Biochemist: The target is a phage tail assembly protein from Acetobacter fabarum: EENARRKQDEEPECPESLILLFTPPIEAVNQSFSEIALREPVVSERRKYKATESRGSFADFLQAEIDLVSAISGWPMAAVLKMPISKFAKGADYLTGFFMTGHQTGNPSQPI

The starting antibody Fv, numbered sequentially along each chain, is: VH: EVQLQQSGPELEKPGASVKISCMASGYISKFIFINWVKQSNGKSLEWIGNIVLADGSTRYNQKFKDKATLTVDKSSSTAYMQLKSLTSEDSAVYYCARVRGPLAPLSGFNYWGQGTSVTVSS VL: DIVMTQSPATLSVTPGDRVSLSCRASQSVDENVHWYQQKSHESPRLLIKYGIRVGIPSRFSGSGSGSDFTLSINSVEPEDVGVYYCQNNNFDSSTFGSGTKLEIK

Modelled complex:
Amino acid sequence: EENARRKQDEEPECPESLILLFTPPIEAVNQSFSEIALREPVVSERRKYKATESRGSFADFLQAEIDLVSAISGWPMAAVLKMPISKFAKGADYLTGFFMTGHQTGNPSQPI
Amino acid sequence: EVQLQQSGPELEKPGASVKISCMASGYISKFIFINWVKQSNGKSLEWIGNIVLADGSTRYNQKFKDKATLTVDKSSSTAYMQLKSLTSEDSAVYYCARVRGPLAPLSGFNYWGQGTSVTVSS
Amino acid sequence: DIVMTQSPATLSVTPGDRVSLSCRASQSVDENVHWYQQKSHESPRLLIKYGIRVGIPSRFSGSGSGSDFTLSINSVEPEDVGVYYCQNNNFDSSTFGSGTKLEIK
Repeated sequence: EENARRKQDEEPECPESLILLFTPPIEAVNQSFSEIALREPVVSERRKYKATESRGSFADFLQAEIDLVSAISGWPMAAVLKMPISKFAKGADYLTGFFMTGHQTGNPSQPI
Repeated sequence: EVQLQQSGPELEKPGASVKISCMASGYISKFIFINWVKQSNGKSLEWIGNIVLADGSTRYNQKFKDKATLTVDKSSSTAYMQLKSLTSEDSAVYYCARVRGPLAPLSGFNYWGQGTSVTVSS
Repeated sequence: DIVMTQSPATLSVTPGDRVSLSCRASQSVDENVHWYQQKSHESPRLLIKYGIRVGIPSRFSGSGSGSDFTLSINSVEPEDVGVYYCQNNNFDSSTFGSGTKLEIK
């Protein structure tokens, strides 16, 4: 429809995937990790994130983000915990961006 | 919904102090960083500092550490900024702004208050 | 102590033009650059963080890493009038650029 055309010009800019590179690679569990691939979360992943986040502590917020990154990337927890915090922050911001109701309208006024 | 509601405009004389409030609603959090930003002449943006609602810990831009004092009232989810020894150079619009998650110092500011105008006249 | 230098200071364009706004950091800031739009009489609005759009039209995009960053608008519309700011954040500090005013001829 013509309304959808206008919305497409304003569609959320969460790219279908986000690739982060690590130089030097992250070493964990006798493996080397040089690339993490993230994608839009599915419903069950959002539900699990909200269950953990809803506990309300800083540790719960951080744990919810850590669990999400690990689950979506397939990286073992030990590798995720060794990520530089700037890289982790970018990945977590990307993933949780899909949970904001306002970003699909171009206005992030209604975060989770 | 998340909102940051700031206190109203202030008109003060040189040498006075002013205290601006920023009430966060729509979120129950110990671990939100409330950032304060000065906008001079309708354009120049300067970060003043931030405060963690959970424990009141603060970080200041060195330029403002002797001018601004940041505090919180956790029970009302309200952050405060006090500006002391006002001069005409303190005339500006002051914003509070926050991020969404626990890694706030690195992230962009998703939510902004409406701004509080402070005018210092001689 | 990071300085964010924006150019140009003012950019006058015709609707439909492709434009690029520059932001340069005085030292490498990795990918830690965020972009805001401020329209007249409004608070700043976050457009892009870490080069990722935050619920804004697809005509906006951010690029760059290290010290040179660009905000691009591939087809300017009249509602894009405003001042655009880049920002770098660290644990201890935050620094904004001086802004680029976008206006329609």

Structural biologist: All structures and outcomes here are computer predictions, with no experimental confirmation.

Biochemist: What does H:S29->P do in CDR-H1 of the heavy chain?

Structural biologist: The serine only grazes the target's F61 (target residues take no prefix). Predicted affinity increases, making this design the template for further replacements. The proline has no lasting contact, but the pose shifts and H:Y27 meets M100. Stiffening the loop may help indirectly.

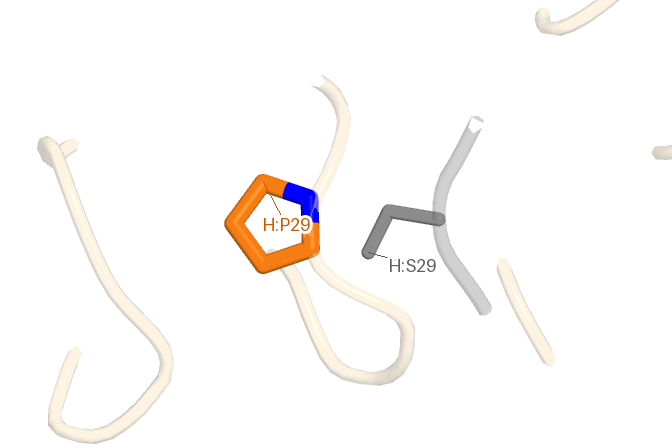
H:S29->P, old side chain in gray overlaid on the new pose and new one in orange, with no target residue (otherwise blue) near enough to draw. Dashes in these pictures mark polar contacts in a single prediction; only those that persist from model to model count as bonds in the text.

Biochemist: And H:S107->D, in CDR-H3?

Structural biologist: This serine lightly touches D93. The modelled interface deteriorates sharply, leaving no reliable binding arrangement. Placing one carboxylate beside another probably causes repulsion.

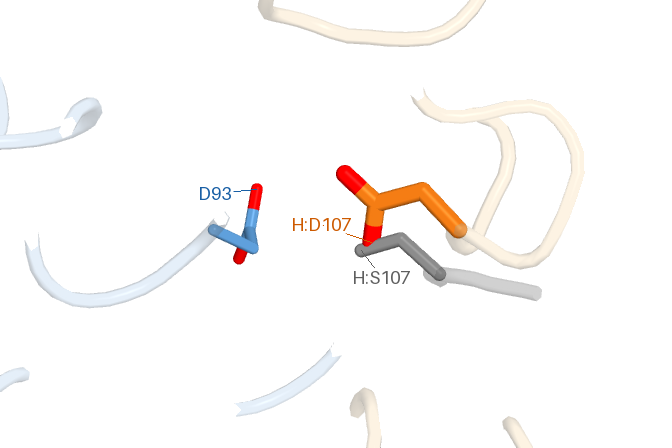
H:S107->D with the target's D93.

Biochemist: What about L:I56->L, in the light chain's CDR-L2?

Structural biologist: The isoleucine brushes E10 and E11. The design scores level with the template, which stays. Leucine makes no persistent contact, and as the pose moves, H:L103 gains F58 and F61 while L:I52 loses L18. Those changes may cancel.

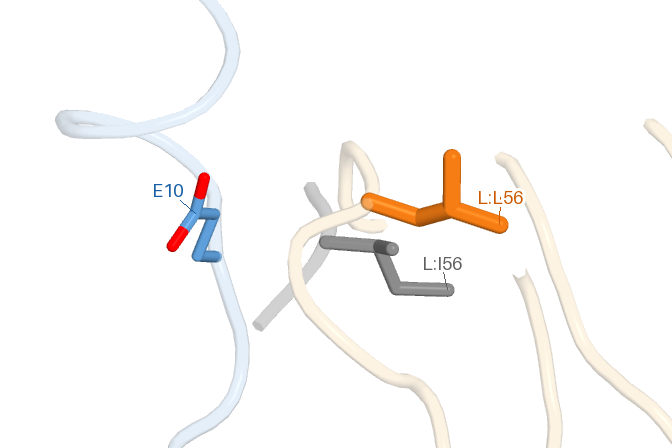
L:I56->L with the target's E10.

Biochemist: Suppose we combine L:Y50->F and L:I52->L in that loop.

Structural biologist: The tyrosine lies against A89, K90 and D93, its backbone hydrogen-bonded to K90, and the isoleucine touches L18 and K90. The predicted effect is positive, so both enter the template. In a shifted pose, those contacts survive except the ring's with D93. The nonpolar pair may fit better around K90's hydrocarbon stem, but neither replacement can be credited alone.

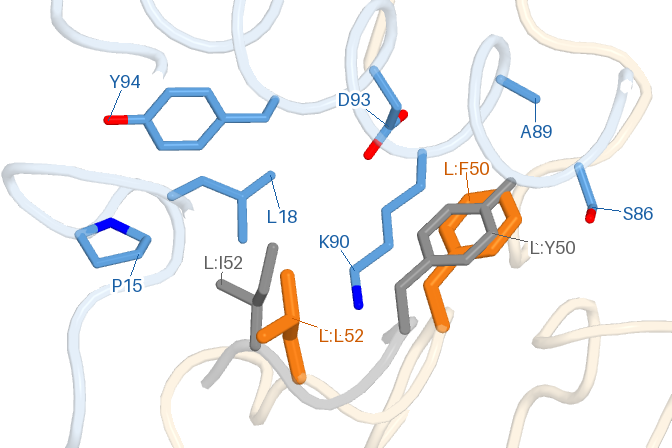
L:Y50->F and L:I52->L with target residues including L18, A89, K90 and D93.

Biochemist: How does H:R100->K fare with L:F50->G?

Structural biologist: The CDR-H3 arginine forms salt bridges with E13 and D93, hydrogen-bonds to D93's backbone, and touches G97 and M100. The phenylalanine covers A89 and K90. Predicted affinity decreases greatly, and the placement becomes uncertain. Lysine keeps the charge with fewer hydrogen-bonding options, while glycine removes the ring, so either could be responsible.

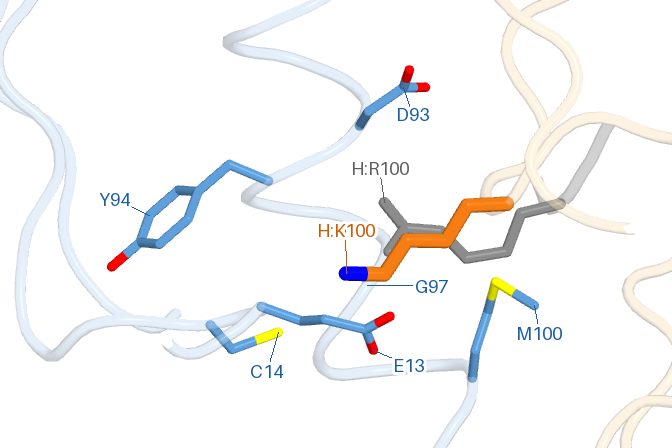
H:R100->K with target residues including E13, D93, G97 and M100.

Biochemist: What happens with H:P102->A, also in CDR-H3?

Structural biologist: Proline rests against F61 and T96. The modelled interface is about as good as before, and the template stands. Alanine keeps only F61, suggesting that a small nonpolar side chain suffices.

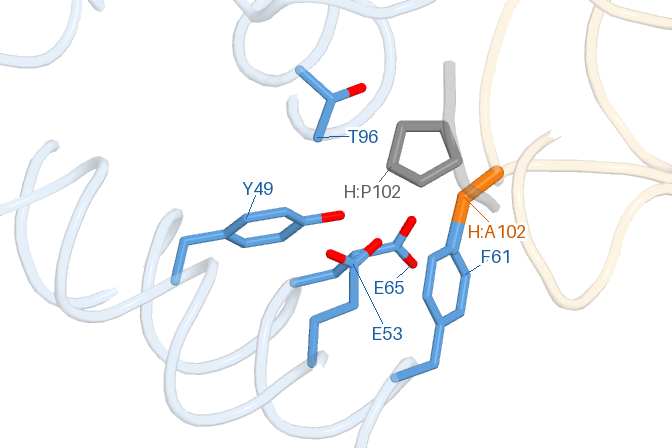
H:P102->A with target residues including F61 and T96.

Biochemist: Take L:D30->Q together with L:K49->Y.

Structural biologist: The CDR-L1 aspartate hydrogen-bonds to S86 and pairs with K87, while the framework lysine makes salt bridges with E13 and D93. This design scores far below the template and has no dependable pose. Both replacements remove a charge that complements the target, a likely cause, though their shares are unknown.

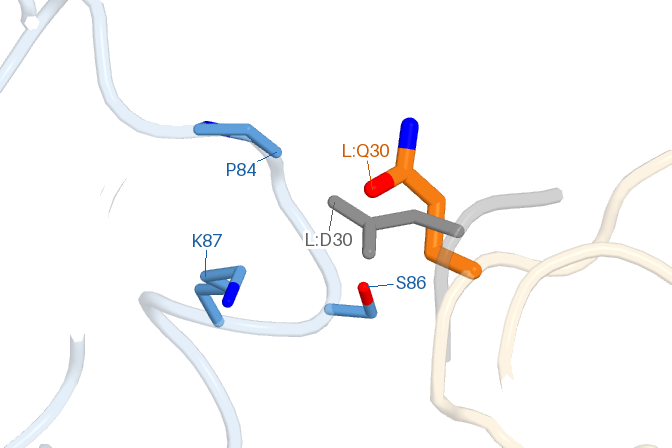
L:D30->Q with the target's P84, S86 and K87.

Biochemist: And H:L106->I with L:F50->D?

Structural biologist: The CDR-H3 leucine contacts I85 and A89, and the phenylalanine sits on A89 and K90. The predicted effect is strongly negative, with no trustworthy placement. Aspartate replaces a nonpolar ring with negative charge near D93, which looks unfavorable, but isoleucine's different branching could also disturb the fit.

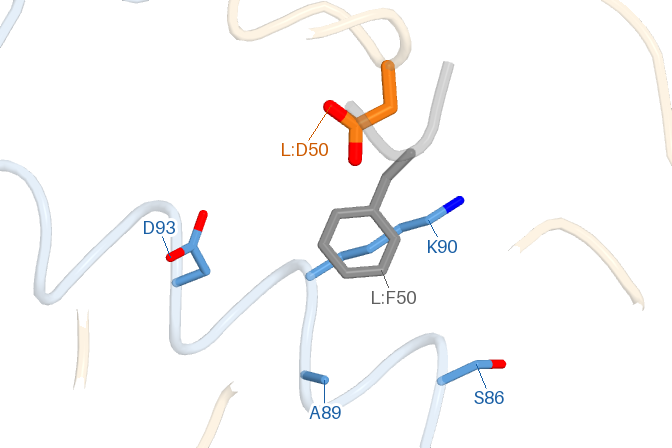
L:F50->D with the target's S86, A89, K90 and D93.

Biochemist: What comes of H:R100->S with L:F50->Y?

Structural biologist: The arginine still engages E13, D93, G97 and M100, and the ring A89 and K90. Predicted affinity is essentially unchanged, so the template remains. Serine holds no stable contact, while tyrosine keeps the ring's contacts and adds D93. The pose shifts: H:P102 gains F58, L62 and E65, while H:Y27 loses M100, H:L103 loses E65 and H:L106 loses A89. The arginine is apparently dispensable here, which casts more suspicion on the missing ring in the earlier glycine design.

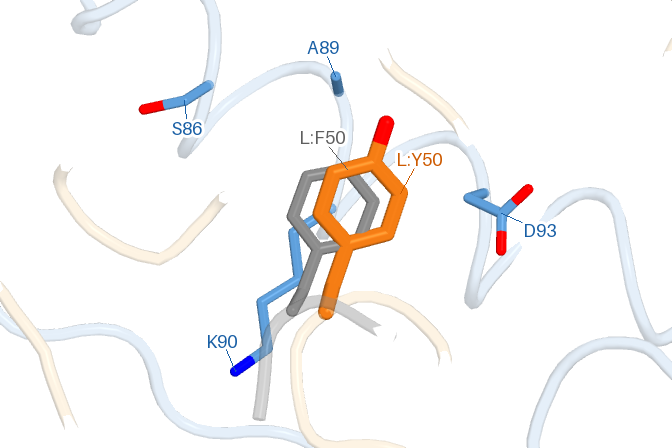
L:F50->Y with the target's S86, A89, K90 and D93.

Biochemist: Does H:Y27->F, in CDR-H1, make a difference?

Structural biologist: Tyrosine leans on M100. The predicted effect is neutral, and the template keeps tyrosine. Phenylalanine touches the same methionine, so the hydroxyl seems to add little.

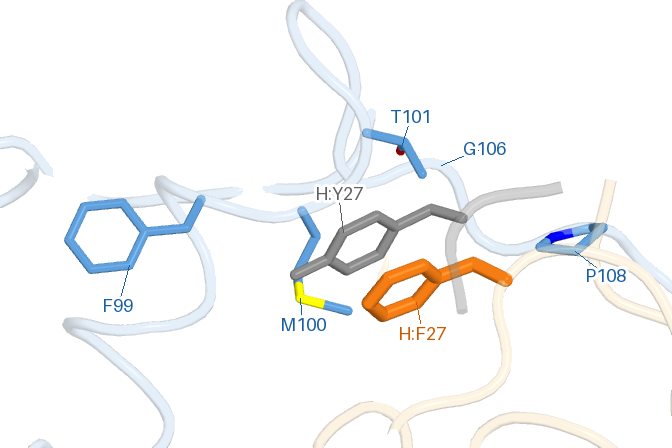
H:Y27->F with target residues including F99, M100 and P108.

Biochemist: How about H:F31->L with H:S107->E?

Structural biologist: The CDR-H1 phenylalanine contacts S57, F58 and F61, and the serine now hydrogen-bonds to D93. The modelled interface deteriorates badly. Leucine loses S57, and glutamate presses its negative charge against D93. As the pose shifts, H:R100 loses its bonds to D93 and H:Y27 leaves M100, although L:F50 gains D93 and L:R53 gains E13. Repulsion fits the earlier aspartate result, but the leucine may contribute.

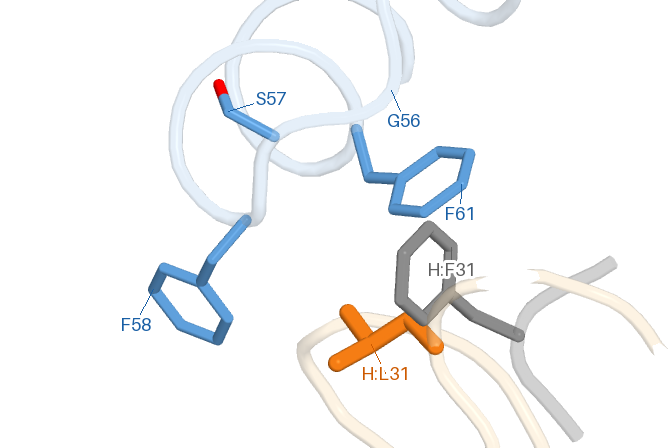
H:F31->L with the target's G56, S57, F58 and F61.

Biochemist: What does H:P105->F do in CDR-H3?

Structural biologist: This proline has no regular partner on the target. The design scores above the template and takes its place. The new ring reaches F58, and neighboring H:L106 adds S86. Covering more hydrophobic surface probably explains the gain.

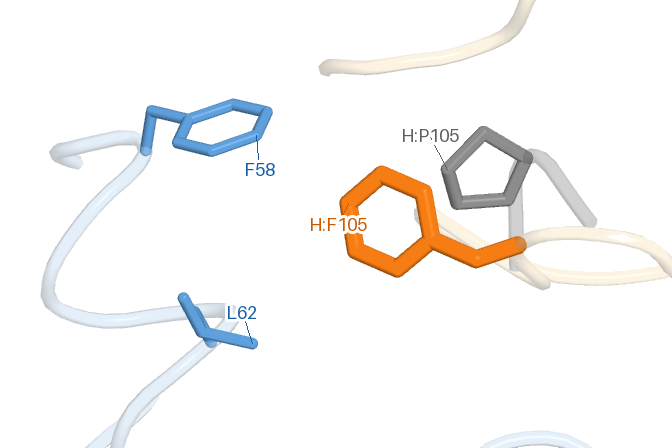
H:P105->F with the target's F58 and L62.

Biochemist: And H:A54->Y, in CDR-H2?

Structural biologist: The alanine makes no sustained target contact. The modelled interface improves, and tyrosine joins the template. It makes no sustained contact either, though the pose shifts and H:P102 touches T96. The contacts offer no clear explanation.

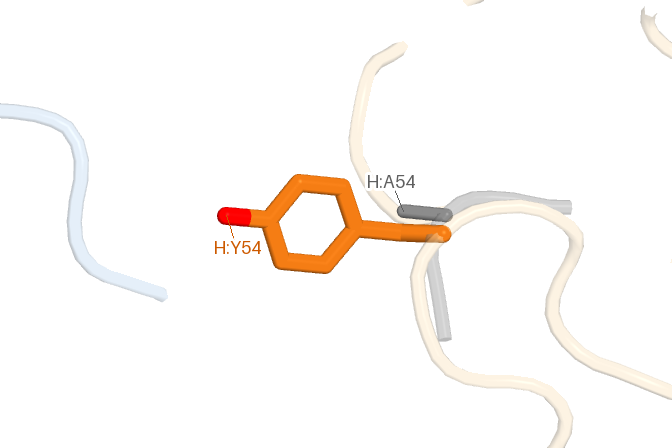
H:A54->Y, with no target residue near enough to draw.

Biochemist: What if H:Y27->G accompanies H:R100->L?

Structural biologist: Tyrosine now touches M100 and P111. Arginine bonds to D93 and T96 and also touches M100. Predicted affinity decreases steeply. Glycine loses its hold on the target, and leucine keeps only M100. In the altered pose, H:L103 trades F58 and F61 for F88, H:P102 trades T96 for E65, and L:S58 gains a hydrogen bond to D9. Since serine was tolerated at H:100 in another context, the lost ring may matter, but the effects cannot be separated.

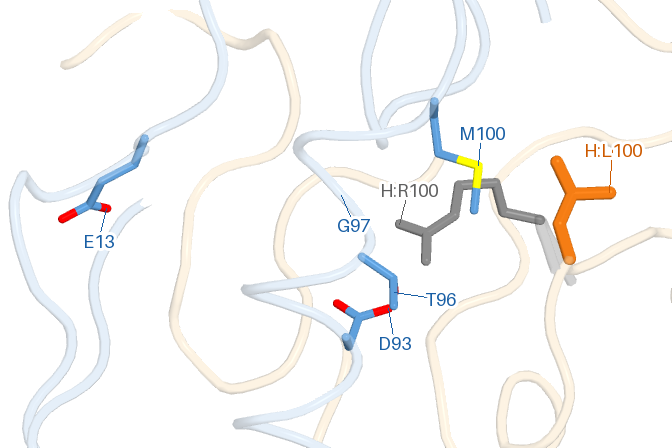
H:R100->L with target residues including D93, T96 and M100.

Biochemist: How does H:K30->P fare in CDR-H1?

Structural biologist: Lysine hydrogen-bonds to G56's backbone and lies along F61. The design scores far below the template. Proline touches E53 and F61 but loses that bond. Elsewhere, H:P102 leaves T96 and L:I56 gains a backbone hydrogen bond with E11. The missing bond to G56, or strain from consecutive prolines, could be responsible.

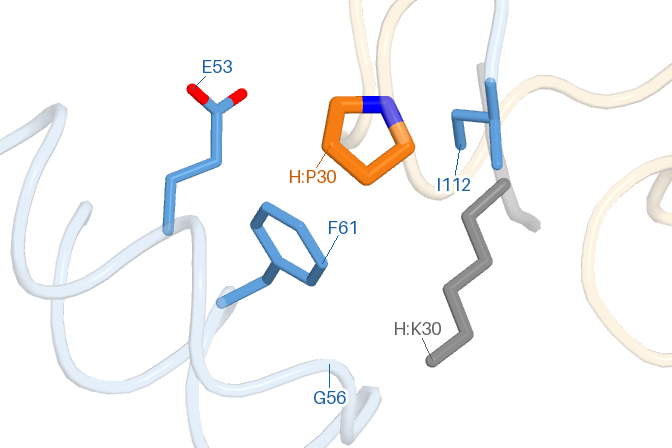
H:K30->P with target residues including E53, G56 and F61.

Biochemist: Which design is best overall?

Structural biologist: The one carrying H:S29->P, H:A54->Y, H:P105->F, L:Y50->F and L:I52->L. It scores far above the start, with a confidently predicted interface. Its sequence is: VH: EVQLQQSGPELEKPGASVKISCMASGYIPKFIFINWVKQSNGKSLEWIGNIVLYDGSTRYNQKFKDKATLTVDKSSSTAYMQLKSLTSEDSAVYYCARVRGPLAFLSGFNYWGQGTSVTVSS VL: DIVMTQSPATLSVTPGDRVSLSCRASQSVDENVHWYQQKSHESPRLLIKFGLRVGIPSRFSGSGSGSDFTLSINSVEPEDVGVYYCQNNNFDSSTFGSGTKLEIK

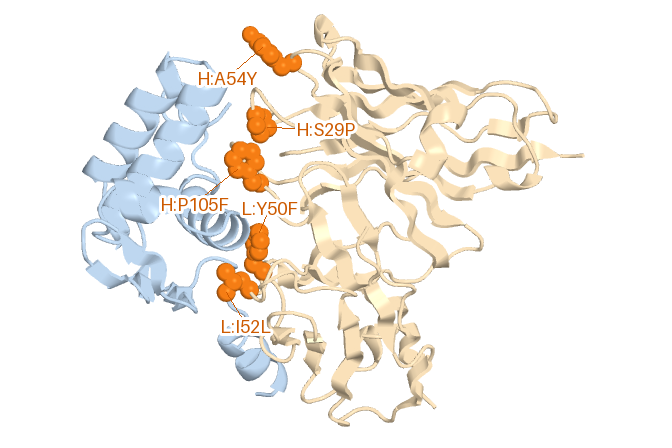
The final complex, target in pale blue and binder in pale orange, with side chains that differ from the start as orange spheres.

Biochemist: So what does this target want from a binder?

Structural biologist: The predictions favor hydrophobic cover for F58, F61 and L62, shared among H:F31, H:L103 and H:F105, with proline or alanine at H:102. Nonpolar H:L106 and L:F91 meet I85, and L:L52 meets L18. Aromatic rings appear to suit H:27 against M100 and L:50 against A89 and K90. Away from direct contact, proline at H:29 and tyrosine at H:54 help for uncertain reasons.

The favored design also matches charges: acidic L:D30 and L:E31 face K87, with L:E31 also reaching K90, while basic L:K49 faces E13 and D93. H:R100 pairs with D93 too, though serine is tolerated alongside L:Y50.

The predictions argue for keeping H:107 a small, neutral serine rather than an acid beside D93, and H:30 a lysine bonded to G56 rather than proline. Less certainly, since the evidence comes from paired replacements, they disfavor stripping the rings from H:27 or L:50, or neutralizing L:D30 and L:K49 together.